# Shaping an antibody against a LuxR family regulator

The surface this antibody Fv covers is made of short helical stretches and the loops beside them, with acidic and basic side chains set among small ones. It belongs to a LuxR family transcriptional regulator from Pedobacter, and the sequence shown may be just one domain.

Target: MHCIFFMVTLKMYENRSSILTEKQYRVLQLVSEGLTNAEIGEKISISKRTVEGIRAELMVITKTKNTAALISHCFRCGILV

Starting design: VH: EVQLQESGAELMKPGASVKISCKATGYTITDNAIEWIKQRPGHSLEWIGEILIGSGFTYYNEKVKGKVTFTADASSNTAYMQLSSLTSEDSAVYYCARWDMGGSYWGQGTTLTVSS VL: DIELTQSPATLSVTPGDSVSLSCRASQSVDILLHWYQQKSHESPRLLIKYTSTSLSGIPSRFSGSGSGTDFTLSINSVETEDFGVYFCQQSKEDPATFGGGTKLDIK

Modelled complex:
């Protein structure tokens, strides 16, 4: 998915622009702040295994292969600021 | 290589308590979570919950609330599961496991038999 | 809790046969479905994670497919070492849940 295509799609559905659930976005923020899966799980009251699942979903959605690529992509495309 | 070594088989009477240990050896990372899984003979696997060895944070399956208590000793990299008020329904093999994105590692299982 | 329903309960096959094992979830688990093999008196072994990603050292005859609620584990040309019970497991939501298993027996 190209950033330009992704951003154009978001503008067309502005009030529907979130392609991430609230929980997915919250996990993404905490990952970008440097928290570990365990720390994230404690903070939002879910198991570490569920945090790992959410991160795997995020990588599928963004077509990225690791955490560094995920975070870099999200900053470049304006999902994170 | 990561290995999980559980304590040995237990034969217990109804109403007693038991504490099963799971020692991780080989490679240690700061975010070690130990998962606990129950398997009754001829049945599927049931997730009991997890403990984070470093922080001691616990997360329980609601179905085991009040039955199970997790503890850990970070200095020895060992997790513990205590089962209280034992009944015959607690007779099972109990596994500890470490699940992560690189794979899964399972203890050999601890057989608990509860009989009068 | 998300229920996982495995079918069939038992498959009896001759070595060399190809088989498919089904796992259906009560609600979408996206790709967060994993497959385990358990032989008699052994701990489970993870074969496939995230629907279709094989772990290192798993024979290529094992493959996974599906998404959402409908998942399949395929074994091409079953070998005698493959007999045992196969479980699916979801990691979409707490608590983690397992299917009831499919027993793969020799015919």
């Amino acid at each position: 998915m190209h950033c330009i295509f992704f951003m154009v799609t978001l503008k067309m559905y502005e009030n529907r622009s979130s392609i991430l659930t609230e929980k997915q976005y919250r996990v993404l923020q905490l990952v970008s702040e440097g928290l570990t899966n365990a720390e994230i799980g404690e903070k939002i009251s879910i198991s570490k295994r569920t945090v790992e699942g959410i991160r795997a979903e995020l990588m599928v959605i963004t077509k990225t292969k690791n955490t560094a690529a995920l975070i870099s992509h999200c900053f470049r495309c304006g999902i994170l600021v | 290589e990561v290995q999980l070594q559980e304590s040995g088989a237990e034969l217990m009477k109804p109403g007693a308590s038991v504490k099963i240990s799971c020692k991780a050896t080989g490679y240690t990372i700061t975010d070690n979570a130990i998962e606990w899984i129950k398997q009754r003979p001829g049945h599927s696997l049931e997730w009991i919950g997890e403990i984070l060895i470093g922080s001691g944070f616990t997360y329980y399956n609601e179905k085991v609330k009040g039955k199970v208590t997790f503890t850990a000793d970070a200095s020895s990299n060992t997790a513990y599961m205590q089962l209280s008020s034992l009944t015959s329904e607690d007779s099972a093999v109990y596994y500890c496991a470490r699940w992560d994105m690189g794979g899964s590692y399972w203890g050999q299982g601890t057989t608990l038999t509860v009989s009068s | 809790d998300i229920e996982l329903t495995q079918s069939p309960a038992t498959l009896s096959v001759t070595p060399g046969d190809s088989v498919s094992l089904s796992c259906r979830a009560s609600q979408s688990v996206d790709i967060l479905l994993h497959w385990y093999q358990q032989k008699s008196h052994e701990s489970p072994r993870l074969l496939i994670k995230y629907t279709s990603t094989s772990l290192s050292g798993i024979p290529s005859r094992f493959s996974g497919s599906g998404s959402g609620t409908d998942f399949t584990l395929s074994i091409n040309s079953v070998e005698t070492e493959d007999f045992g019970v196969y479980f699916c497991q979801q990691s979409k939501e707490d608590p983690a849940t397992f299917g009831g298993g499919t027993k793969l027996d020799i015919k």

H: and L: mark the antibody's heavy and light chains, each numbered sequentially; unprefixed residues are the target's. Every structure and outcome here is computed, and none has been tested experimentally. Each trial alters the reference, the best design so far.

## 1. H:Glu50Asp and L:Asp94Lys

H:Glu50 hydrogen-bonds to the backbone of Lys48, and L:Asp94 to Ser47 and Thr50. What if one acid is shortened and the other made basic?

The variant underperforms in silico. It has no reliable pose, perhaps because both swaps disturb the hydrogen bonds around Ser47.

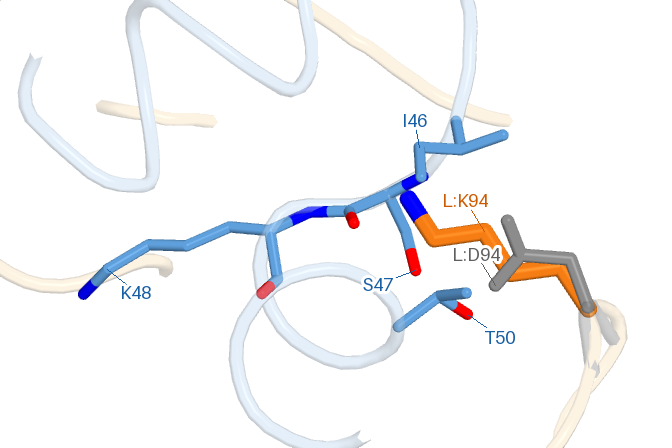
L:Asp94Lys overlaid on the earlier pose near Ser47, Lys48 and Thr50, with the old side chain gray, the new one orange and target residues blue. Dashes in these pictures mark polar contacts in a single prediction; the text counts only contacts that most of the models share.

## 2. H:Leu52Val and L:Ser91Tyr

H:Leu52 rests against Ala38, and L:Ser91 against Arg49. How does a smaller hydrophobe at the first site combine with a ring at the second?

Predicted affinity is lower, and the pose is uncertain. Tyrosine may crowd Arg49, or valine may fall short of Ala38.

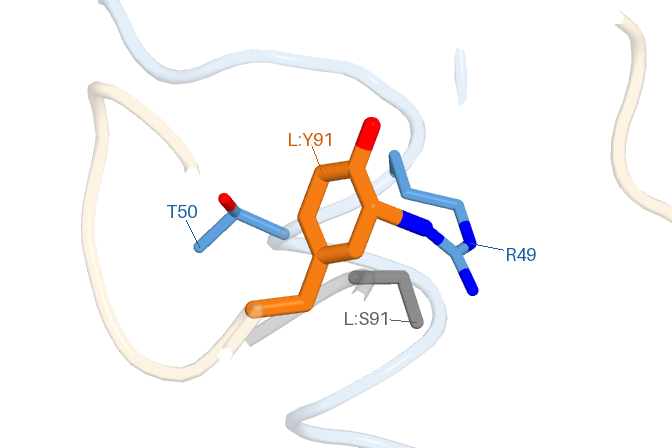
L:Ser91Tyr beside Arg49 and Thr50.

## 3. L:Asp30Val and L:Leu32Ser

L:Asp30 lies near the similarly charged Glu57, while L:Leu32 touches Gly53 and Glu57. What comes of removing that charge and that bulk?

The pair is predicted to stabilize the complex and becomes the reference. L:Val30 sits against Glu57, and L:Ser32 only grazes Gly53. Elsewhere, H:Glu35 gains a salt bridge to Arg49, and H:Trp99 a hydrogen bond to Glu52. Relief of repulsion is a plausible cause, though either swap could contribute.

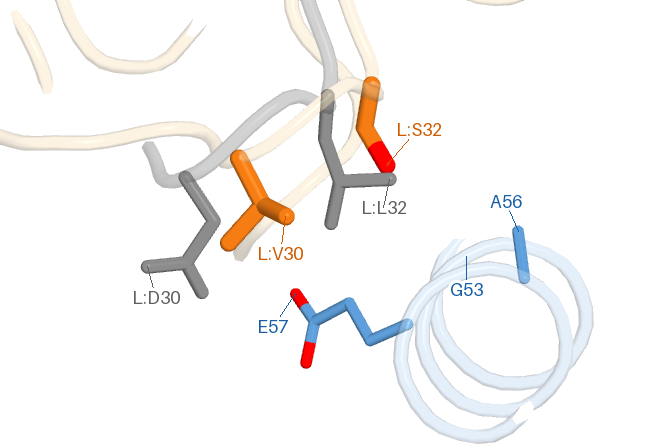
L:Leu32Ser and L:Asp30Val near Gly53, Ala56 and Glu57.

## 4. H:Trp99Arg and L:Asp94Thr

H:Trp99 lies against Arg49 and hydrogen-bonds to Lys48 and Glu52; L:Asp94 holds Ser47 and Thr50. Can arginine and threonine take over?

Predicted affinity is far lower, and no dependable pose emerges. Arginine might be repelled by Lys48 and Arg49, while threonine lacks aspartate's carboxylate.

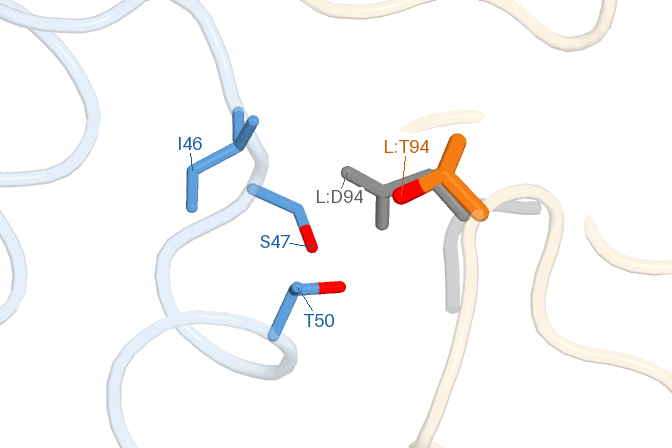
L:Asp94Thr overlaid on the earlier pose near Ile46, Ser47 and Thr50.

## 5. H:Phe57Trp

H:Phe57, in CDR-H2, leans on Glu42. What does a larger ring do here?

It outperforms in silico and is carried forward. Tryptophan covers Gly41 and Ser45 as well as Glu42, although H:Asp31 loses its packing against Ala38. Glycine leaves backbone exposed, which probably suits a broad, flat ring.

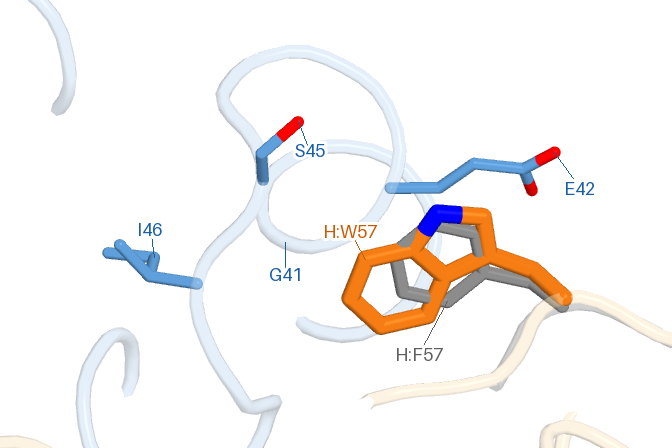
H:Phe57Trp beside Gly41, Glu42 and Ser45.

## 6. H:Ser55Asn and L:Tyr50Gln

H:Ser55 hydrogen-bonds to Glu42. L:Tyr50 bonds to Glu52 and also lies along Gly53 and Ala56. Will amides serve in both places?

The swaps are predicted to destabilize the complex severely, and the pose is unresolved. Amides can hydrogen-bond, but glutamine lacks tyrosine's flat face and asparagine may not fit serine's space.

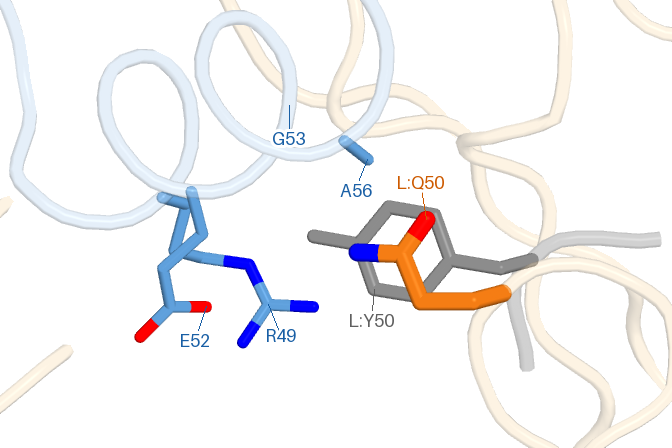
L:Tyr50Gln near Glu52, Gly53 and Ala56.

## 7. H:Glu50Asp

H:Glu50 touches Ser47 and bonds to the Lys48 backbone. With the charge kept, does one carbon of length matter?

The variant underperforms by a wide margin in silico. Aspartate hardly reaches either residue, and contacts gained elsewhere do not compensate. Made alone, this swap suggests that the position depends on reach.

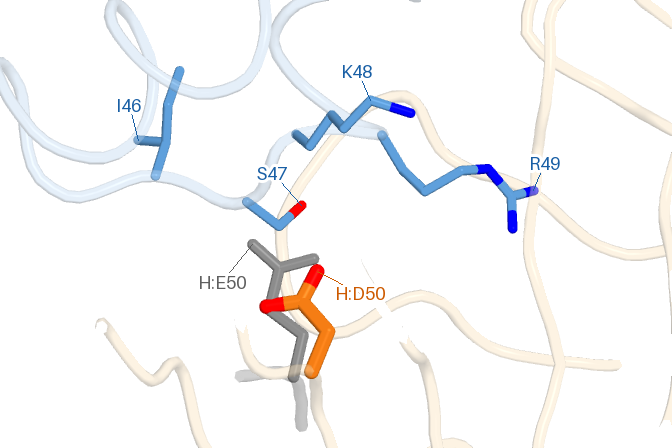
H:Glu50Asp beside Ser47 and Lys48.

## 8. H:Trp57Phe and L:Asp94Pro

H:Trp57 spans Gly41, Glu42 and Ser45, while L:Asp94 bonds to Ser47 and Thr50. How do phenylalanine and a rigid proline compare?

Predicted affinity is lower. The ring retains only Glu42, in line with trial 5, and proline merely brushes Ser47 and Thr50. Both losses probably count.

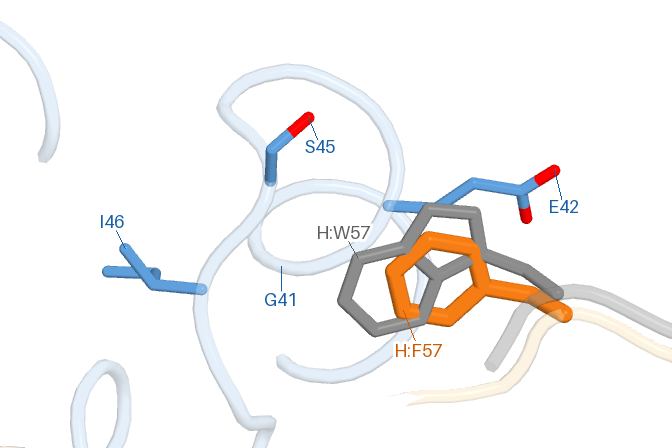
H:Trp57Phe beside Gly41, Glu42 and Ser45.

## 9. H:Ser55Glu and L:Asp94Glu

H:Ser55 bonds to Glu42, and L:Asp94 to Ser47 and Thr50. What happens with glutamate at both?

The model predicts a strongly destabilized complex. L:Glu94 keeps the hydrogen bonds, but H:Glu55 has no lasting target contact, and H:Trp47 and H:Glu50 lose their packing on Ser47. Repulsion from Glu42 may be responsible, as may the extra length at L:94.

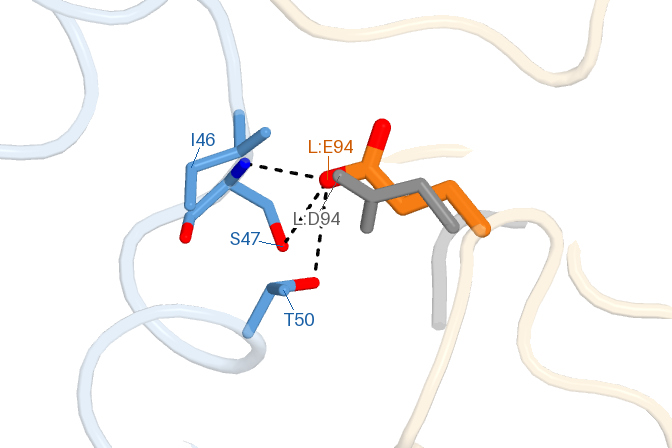
L:Asp94Glu near Ile46, Ser47 and Thr50.

## 10. H:Ala33Val and L:Ser91Gly

H:Ala33 scarcely meets Lys48, while L:Ser91 presses against Arg49. What if the first grows and the second shrinks?

Predicted affinity is higher, making this the new reference. Valine contacts Ala38 and Lys48, and glycine only skims Arg49. Valine may fill a gap while glycine gives the arginine room, although H:Arg98 now lies near the like charge of Lys48.

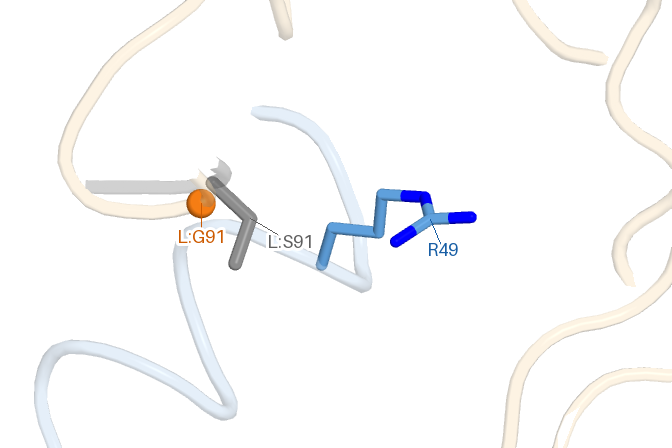
L:Ser91Gly beside Arg49.

## 11. H:Tyr59Gln and H:Met101Glu

H:Tyr59 rests on Ile46, and H:Met101 on Glu52. How do more polar replacements fare?

They outperform in silico, and both are kept. Glutamine preserves the Ile46 contact and adds a hydrogen bond to the Ser47 backbone, which may explain the gain. H:Glu101 only brushes Asn37 and Glu52, so its contacts offer no explanation.

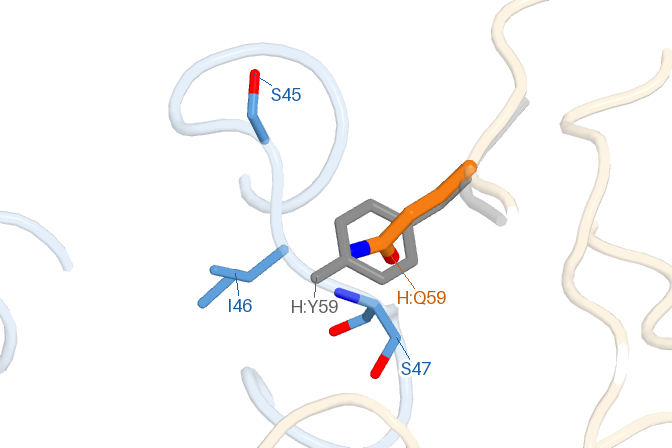
H:Tyr59Gln near Ser45, Ile46 and Ser47.

## 12. L:Tyr50His and L:Gly91Ala

L:Tyr50 bonds to Glu52 and the Gly53 backbone and touches Ala56; L:Gly91 makes little contact. What follows from a smaller ring and an added methyl?

This pair is predicted to destabilize the complex. Histidine keeps only Ala56, alanine meets Arg49, and the salt bridge from H:Asp100 to Lys48 disappears. The lost tyrosine bonds are a likely cost, though alanine may share responsibility.

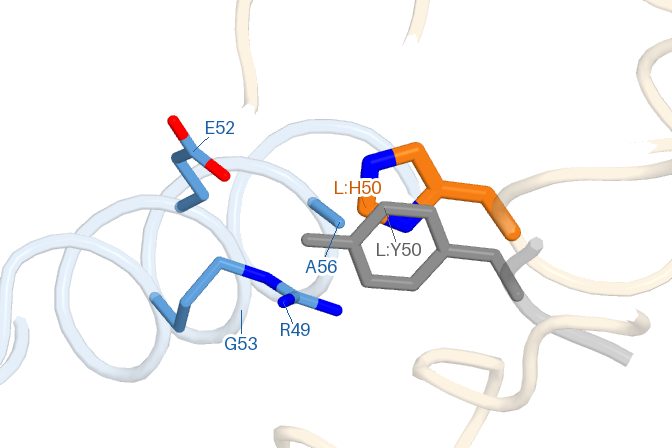
L:Tyr50His near Glu52, Gly53 and Ala56.

## 13. L:Ser32His and L:Glu93His

L:Ser32 sits just off Gly53 and Glu57, and L:Glu93 just off Thr50. What does histidine do at these sites?

Predicted affinity falls steeply. L:His32 gains packing and a hydrogen bond to Glu57, while L:His93 makes no consistent contact. L:Lys92, L:Asp94 and L:Ala96 all lose packing, suggesting that CDR-L3 is disturbed. A new bond need not improve the whole interface.

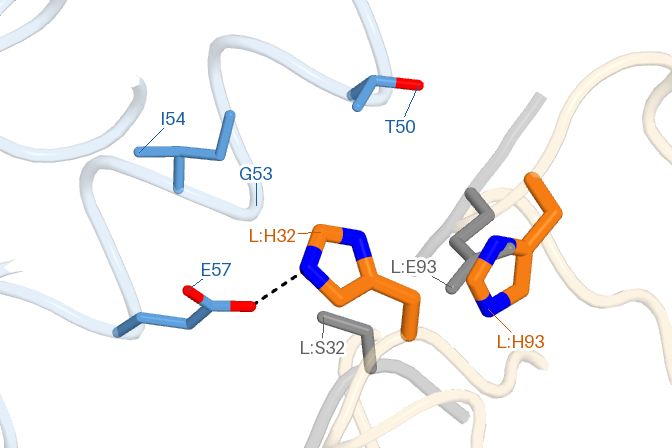
L:Ser32His and L:Glu93His near Thr50, Gly53 and Glu57.

## 14. L:Asp94Gly

L:Asp94 bonds to Thr50 and to Ser47, including its backbone. What if the side chain is simply removed?

The variant greatly underperforms in silico. Glycine just grazes Thr50, and salt bridges to Lys48 and Glu52 vanish elsewhere. This lone swap suggests that the aspartate helps position the wider interface.

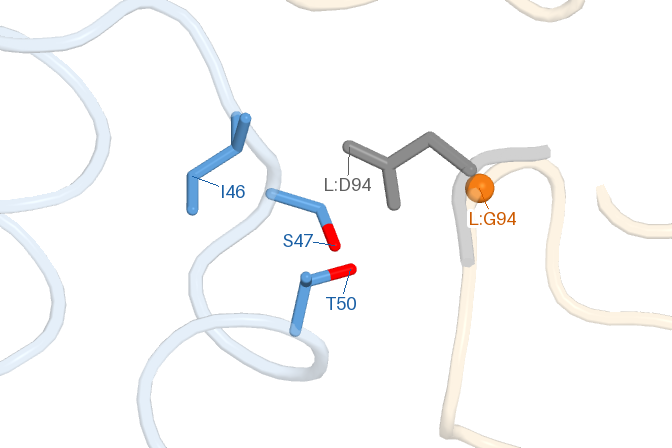
L:Asp94Gly near Ile46, Ser47 and Thr50.

## 15. H:Trp57Tyr and L:Gly91Ser

H:Trp57 covers Gly41, Glu42 and Ser45, while L:Gly91 lightly touches Arg49 and Thr50. How do two hydroxyl-bearing residues compare?

Predicted affinity is lower. Tyrosine misses Ser45, serine contacts Arg49 again, and H:Gln59 loses its backbone bond. Reduced ring coverage, crowding at Arg49, or both may be the cause.

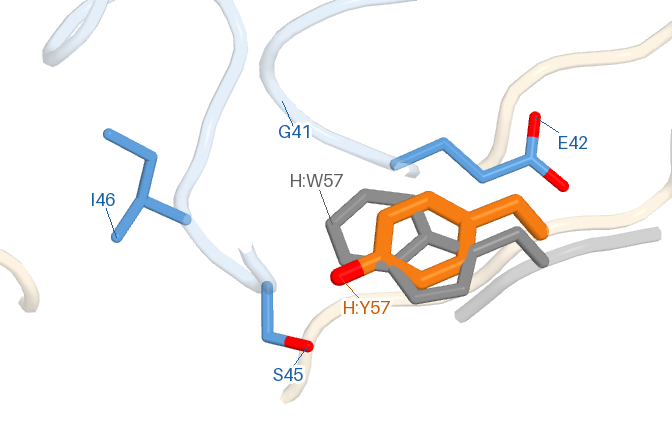
H:Trp57Tyr beside Gly41, Glu42 and Ser45.

## The resulting design

The best design comes from trial 11. It carries H:Ala33Val, H:Phe57Trp, H:Tyr59Gln, H:Met101Glu, L:Asp30Val, L:Leu32Ser and L:Ser91Gly. It far outperforms the start in silico, with a confidently modelled interface.

Final design: VH: EVQLQESGAELMKPGASVKISCKATGYTITDNVIEWIKQRPGHSLEWIGEILIGSGWTQYNEKVKGKVTFTADASSNTAYMQLSSLTSEDSAVYYCARWDEGGSYWGQGTTLTVSS VL: DIELTQSPATLSVTPGDSVSLSCRASQSVVISLHWYQQKSHESPRLLIKYTSTSLSGIPSRFSGSGSGTDFTLSINSVETEDFGVYFCQQGKEDPATFGGGTKLDIK

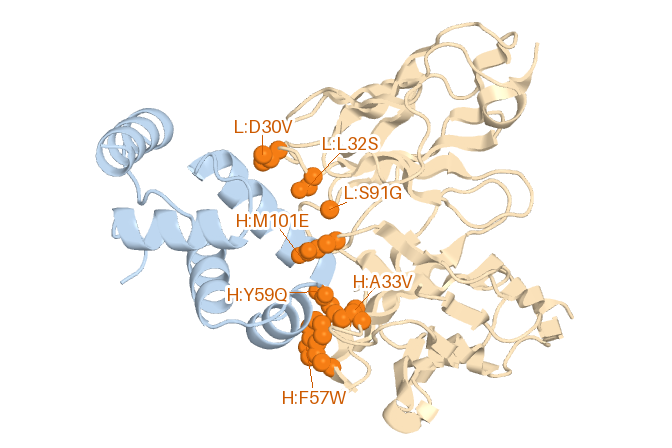
The final complex, with the target pale blue, the binder pale orange and side chains that differ from the start as orange spheres.

## What this target wants

The predictions favor acids of the proper length around Ser47, Lys48 and Thr50: glutamate at H:50 and aspartate at L:94. They also favor tryptophan at H:57, spread over Gly41, Glu42 and Ser45. Single swaps support all three choices.

Paired swaps give less certain support to H:Trp99 and L:Tyr50 around Glu52, H:Ser55 at Glu42, H:Gln59 at the Ser47 backbone, H:Val33 against Ala38 and Lys48, and neutral L:Val30 beside Glu57. Modelled salt bridges to Lys48, Arg49, Glu52 and Glu57 complete the interface.

The predictions argue against shortening H:Glu50, replacing L:Asp94 or shrinking the aromatic rings. More tentatively, they discourage acids facing Glu42 or Glu57, and added bulk at L:32 or L:91.